Target, the head-tail adaptor protein: MLLRDLTKVYISEYEKIEDHGEPDKVWKYKGQAWLNMQNDVNELDRKSTGEIDYSTYKARTTKEYDIKKGDGISFDDISKVEKFKPQYKVTDKNKIGSTYVYICEKVQE

Starting binder, an 86-residue minibinder: QSKLERKIKNILKKKMKKMFGRSPPGKEADIFARNIYKRMERRMPSEDEMLEFFEIVLDFALEETAGMSQSAALKKIYNMFMEALQ

The two are predicted to dock like this:
């Protein structure tokens, strides 16, 4: 396991609210976490600028964070941003031995 | 020796004792904690963040070195920290 991929990320949750009496959903910042963000080479996207854009990450940690299926993962510090959309969404979570594992997929528009 | 540096040293000693049956030599633990603290301090703004990072990296590193002698493990764990703090 390459520990240089251990990255501080920002966790958010999708929360139902009411906006002028109407139901709505917004992303709410929940906290930060240290996750080993390992990309899947087979899920590569290439932007027109030649930059590589990963569609899937497998995230690992040994600490129990409050991270649930459906939560958002952001590389940018969204802790003080009023309106944001996470870059990735947790689609699966598991525990293997003492390690927590999350599958994170790029959020589509 | 700062308060946080001592906390890092104590976490190292406790977790290595749990895995290998004894704490590492005091001098080696001191050098480890000082060097790692200096590197983390430059990258992390808070004590809680530094300790969280330290424990996670140490847990992964101890798992990787479980079959080694304690002296070899400490050396590899140090190198794994240097990699994580690149």
């Amino acid at each position: 396991m390459l520990l240089r991929d251990l990255t501080k990320v920002y966790i958010s949750e999708y929360e139902k609210i009411e906006d002028h009496g109407e139901p709505d959903k917004v992303w709410k910042y929940k906290g930060q976490a240290w996750l080993n963000m390992q990309n899947d080479v087979n899920e590569l996207d290439r932007k027109s600028t030649g930059e590589i854009d990963y569609s899937t990450y497998k995230a690992r940690t040994t600490k129990e964070y409050d991270i649930k299926k459906g939560d958002g993962i952001s590389f940018d510090d969204i802790s003080k941003v009023e309106k944001f959309k996470p870059q990735y969404k947790v689609t699966d979570k598991n525990k293997i031995g003492s390690t927590y594992v999350y599958i994170c997929e790029k959020v589509q528009e | 020796q700062s308060k946080l540096e001592r906390k890092i040293k104590n976490i190292l000693k406790k977790k290595m004792k749990k895995m290998f049956g004894r704490s590492p030599p005091g001098k080696e633990a001191d050098i480890f904690a000082r060097n790692i603290y200096k590197r983390m301090e430059r990258r992390m703004p808070s004590e809680d963040e530094m300790l969280e990072f330290f424990e996670i990296v140490l847990d992964f590193a101890l798992e990787e070195t479980a079959g080694m002698s304690q002296s070899a493990a400490l050396k590899k764990i140090y190198n794994m920290f240097m990699e994580a703090l690149q």

The site centred on the target's strand residues L6 and W34, bordered by K8, K63 and Y65. It extended to the target's R60, T61 and T62 and its N-terminal M1, L3 and R4. The binder covered most of this surface with helix 3, while helix 4 met target L3 and R4, and binder loop residue M44 rested on target W34.

All structures and effects on binding here were computed, not measured, and reflect how a structure prediction model judged the interface.

## Round 1: I56→E

I56→E, in binder helix 3, was predicted to impair binding severely. The isoleucine had nestled among target L6, W34, K63 and Y65, whereas the glutamate variant could not be placed reliably on the target. Burying a charge in this largely nonpolar spot was probably too costly.

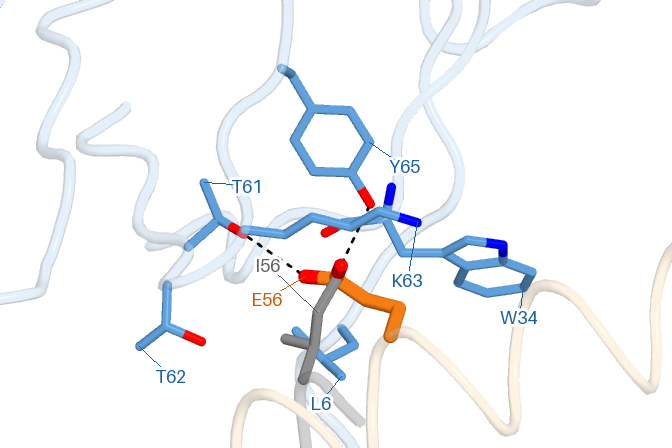
I56→E with target L6, W34, T61, T62, K63 and Y65, showing the old side chain in gray, the new one in orange and target residues in blue. These views use one predicted model apiece and draw its polar contacts as dashes; only those that persist from model to model count as bonds in the text.

## Round 2: E49→H

Predicted affinity fell sharply with E49→H, earlier in helix 3. The glutamate had lain against target K8 and W34 and formed a salt bridge with K8. Histidine gave no trustworthy complex, perhaps because its mostly neutral ring could not replace that charge pair.

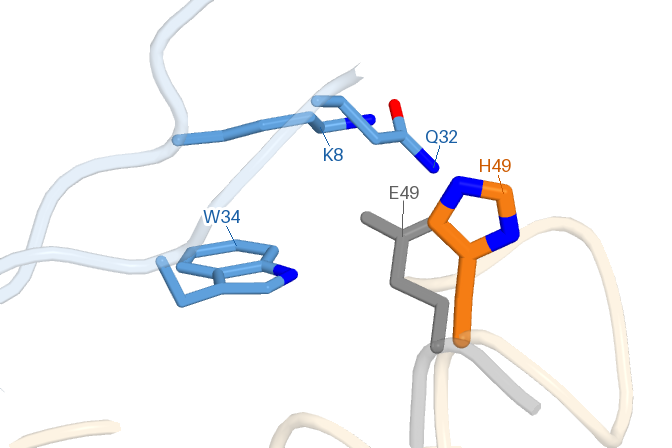
E49→H beside target K8, Q32 and W34.

## Round 3: E49→D

E49→D was predicted to improve binding and entered the parent sequence. Aspartate retained the salt bridge to target K8 and the contact with W34, trading packing against K8 for a hydrogen bond to target Q32. The shorter acid apparently suited the spacing of these polar partners.

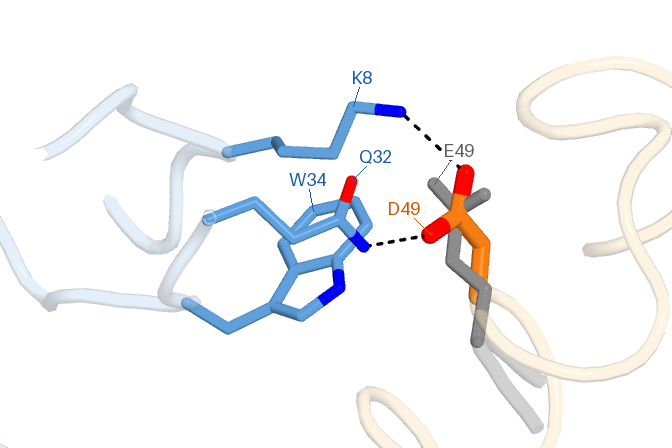
E49→D beside target K8, Q32 and W34.

## Round 4: D59→L

D59→L, further along helix 3, was predicted to be very damaging. Aspartate had touched target T62 and hydrogen-bonded to it. With leucine, which is similar in size but has no polar side-chain atoms, the binder's placement became uncertain, suggesting that the hydrogen bond mattered.

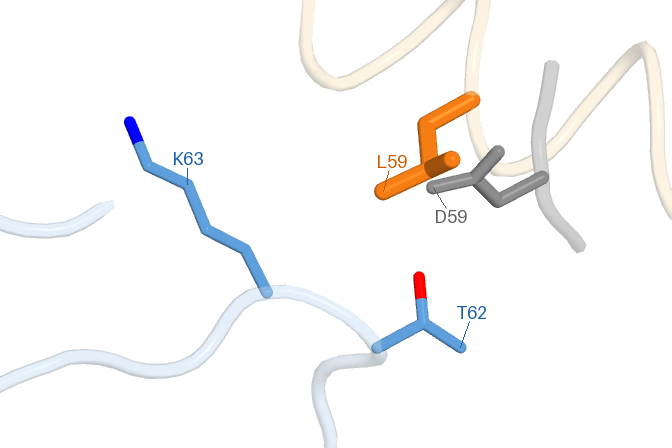
D59→L near target T62 and K63.

## Round 5: A84→F

In helix 4, A84→F caused a steep fall in predicted affinity. The alanine methyl group had sat against target L3, and no convincing complex emerged with phenylalanine. The ring may have been difficult to accommodate so close to the target.

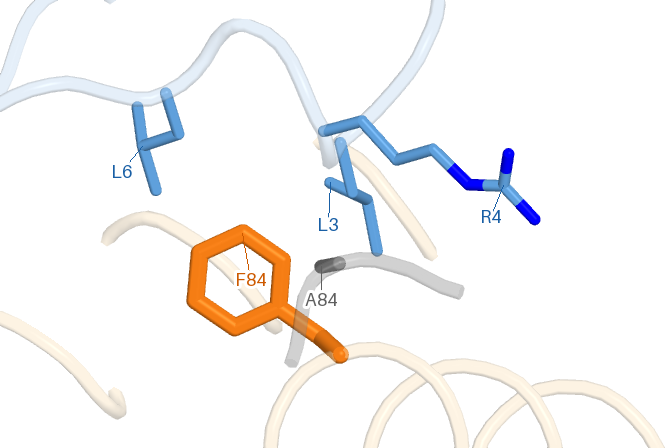
A84→F with target L3, R4 and L6.

## Round 6: E52→W

The helix 3 change E52→W was predicted to impair binding greatly. Glutamate had packed against target W34, K63 and Y65, with a salt bridge to K63 and a hydrogen bond to Y65. Tryptophan left the binding mode unresolved, plausibly because it removed the charge while adding bulk.

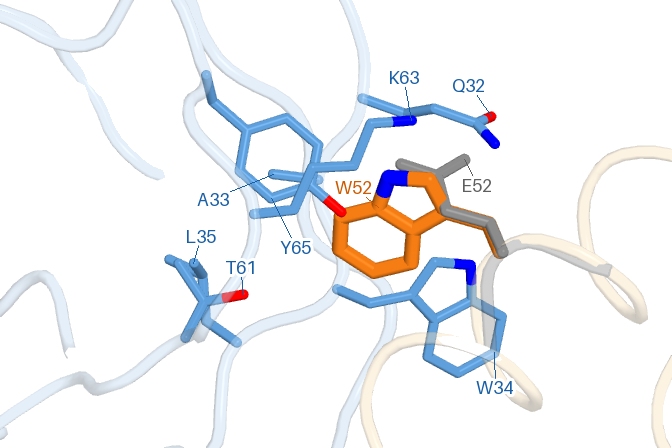
E52→W, overlaid on the parent's pose, with target Q32, A33, W34, L35, T61, K63 and Y65.

## Round 7: F53→Y

Predicted affinity rose with F53→Y in helix 3, and the change joined D49 in the parent sequence. Tyrosine lay against target L6 and W34 just as phenylalanine had, preserving an aromatic ring on this hydrophobic patch. The contacts did not explain the gain.

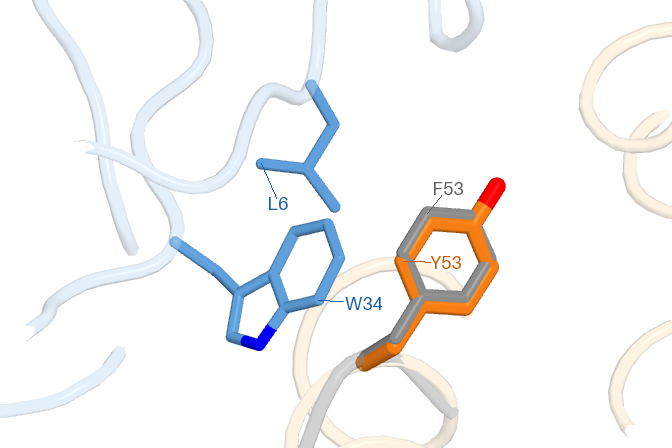
F53→Y against target L6 and W34.

## Round 8: E52→Y

E52→Y was predicted to be highly damaging. Glutamate's links to target K63 and Y65 gave way to a complex that could not be modelled with confidence. Tyrosine can hydrogen-bond, but like tryptophan it is bulky and uncharged, so both results pointed to a preference for a slim acid.

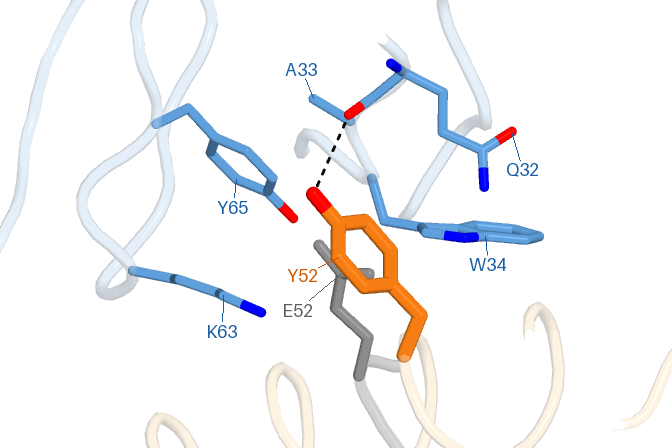
E52→Y among target Q32, A33, W34, K63 and Y65.

## Round 9: D59→G

With D59→G, predicted affinity fell. Glycine lost the hydrogen bond to target T62 and only grazed that residue. Elsewhere, binder I56 gained contact with target W34 and a backbone hydrogen bond to T62, and binder E63 hydrogen-bonded to target T99, but these additions apparently did not compensate.

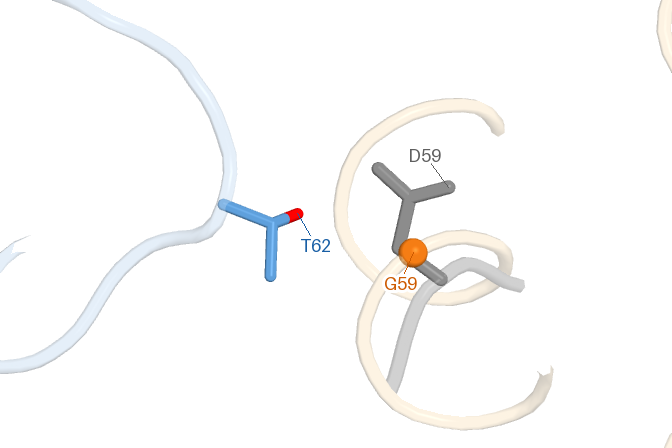
D59→G next to target T62.

## Round 10: D59→E

D59→E was predicted to impair binding. Glutamate still touched target T62 but made no hydrogen bond to it, while binder I56 gained the same contacts as in the previous round. Since the charge was unchanged, aspartate's exact reach seemed to be what counted.

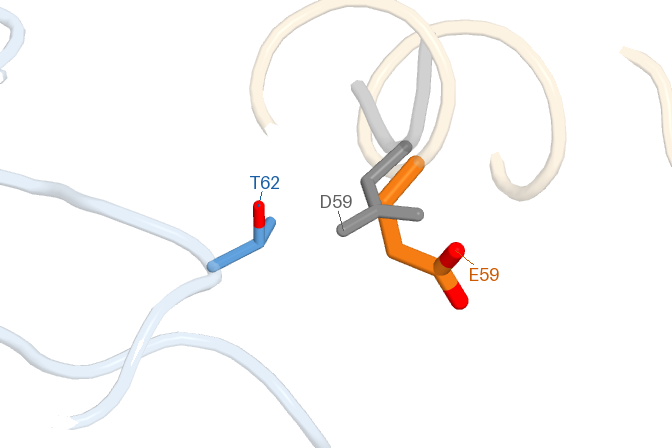
D59→E next to target T62.

## Round 11: I56→V

Predicted affinity dropped steeply with I56→V. In the parent sequence, isoleucine reached target L6, K63 and Y65, but valine reached only L6. Binder E52 also lost its salt bridge to target K63, and binder D49 its contact with target W34. Hydrophobicity alone appeared insufficient without the length to fill the space.

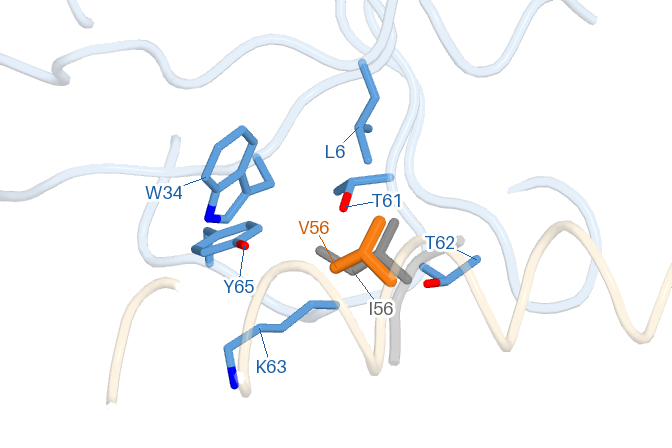
I56→V among target L6, W34, T61, T62, K63 and Y65.

## Round 12: F60→S

F60→S, in helix 3, was predicted to be severely damaging. The phenyl ring had spanned target M1, L3, R60, T61 and T62, and the serine variant found no dependable position. A small polar side chain presumably left that broad surface uncovered.

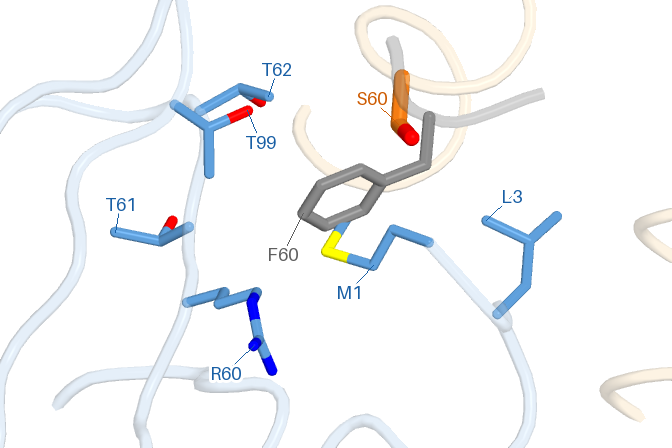
F60→S with target M1, L3, R60, T61, T62 and T99.

## Round 13: R39→K

R39→K, in helix 2, was predicted to be tolerated, with essentially no effect. Neither side chain made lasting contact with the target, and the positive charge was conserved. The parent sequence kept arginine.

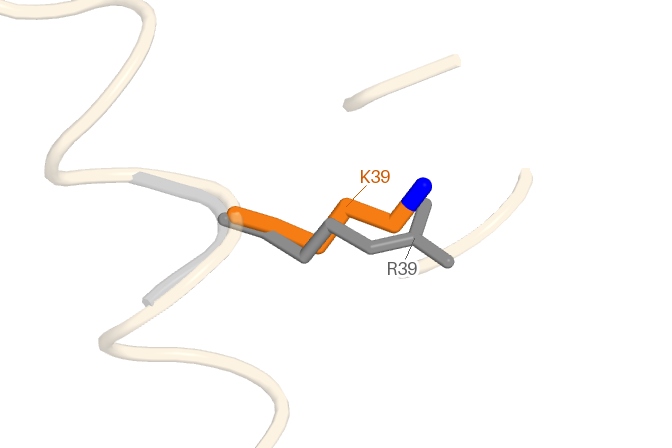
R39→K, with no target residue near enough to be drawn.

## Round 14: V57→A

V57→A, in helix 3, was predicted to be advantageous and was carried forward with D49 and Y53. Both valine and alanine only brushed target L3 and L6. Binder F81 gained contact with target L3 as binder F60 lost it. Binder D49's contact with target W34 and binder E63's hydrogen bond to target S98 also disappeared. The smaller side chain may have let helix 4 settle more favorably against the target.

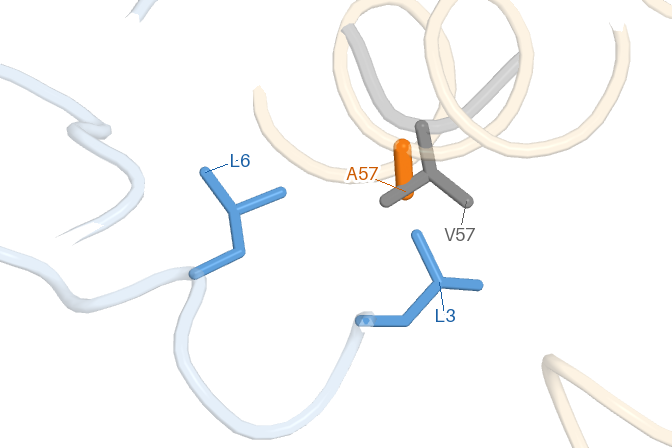
V57→A near target L3 and L6.

## Round 15: A57→G

Predicted affinity was about unchanged by A57→G, so alanine stayed. Glycine likewise only skimmed target L3 and L6, although binder D49 regained contact with target W34. Small size seemed to matter more here than direct packing.

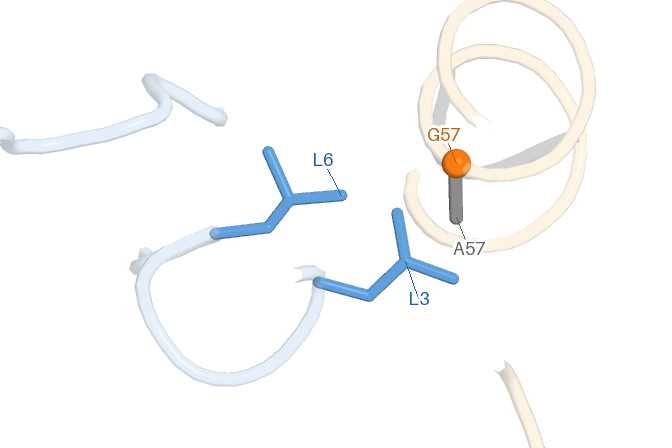
A57→G near target L3 and L6.

## Round 16: A84→Y

A84→Y was predicted to impair binding. Tyrosine extended alanine's contact with target L3 to include R4, but binder M44 lost touch with target W34. As with phenylalanine, the large ring may have disturbed the binder's seating, outweighing any local gain.

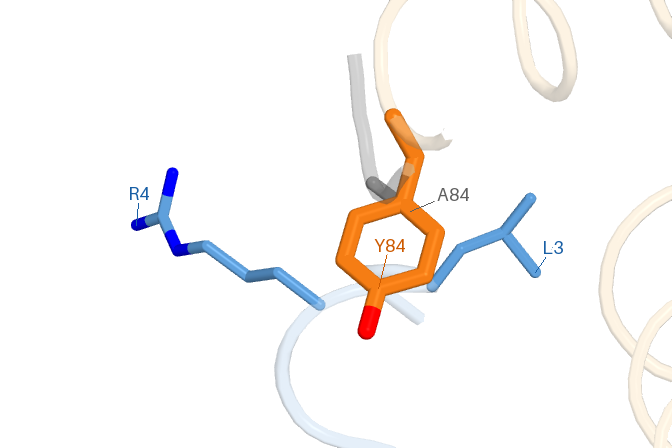
A84→Y against target L3 and R4.

## Round 17: F60→Y

Predicted affinity fell heavily with F60→Y. Tyrosine still packed against target M1, T61 and T62, though no longer R60. It also reached target L3, L6 and N36 and hydrogen-bonded to the backbone of R60 and T61. However, binder E52 lost its packing with target K63 and Y65, and binder D59 its hydrogen bond to target T62. Accommodating the hydroxyl probably shifted helix 3 away from more valuable interactions.

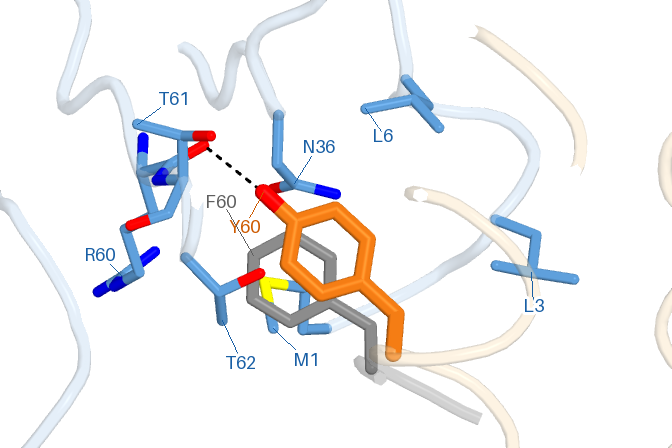
F60→Y with target M1, L3, L6, N36, R60, T61 and T62.

## The resulting design

The best design carried E49→D/F53→Y/V57→A. Its interface was modelled with confidence, and its predicted binding was far better than that of the starting binder.

Final sequence: QSKLERKIKNILKKKMKKMFGRSPPGKEADIFARNIYKRMERRMPSEDDMLEYFEIALDFALEETAGMSQSAALKKIYNMFMEALQ

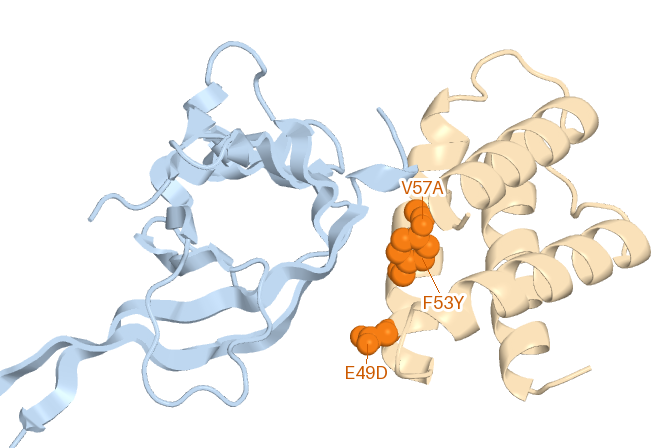
The final complex, with the target in pale blue, the binder in pale orange and the side chains that differ from the start as orange spheres.

For this target, the predictions favored an interface carried by binder helix 3, with a closely fitted hydrophobic centre. This meant tyrosine at 53 against target L6 and W34, isoleucine at 56 reaching target L6, K63 and Y65, and phenylalanine at 60 covering target M1 and R60 to T62. Around these they favored acids of particular lengths: binder D49 for target K8 and Q32, binder E52 for target K63 and Y65, and binder D59 for target T62.

Small residues were preferred at binder positions 57 (alanine or glycine) and 84 (alanine). In helix 4, M80, F81 and A84 gathered around target L3, and E83 paired with target R4, although only position 84 was varied.

The predictions argued against replacing the helix 3 acids with uncharged residues, lengthening the acid at binder position 59, charging or shortening 56, putting serine or tyrosine at 60, or placing an aromatic ring at 84. Extra contacts at one position were no guarantee of better predicted binding when established contacts were lost elsewhere.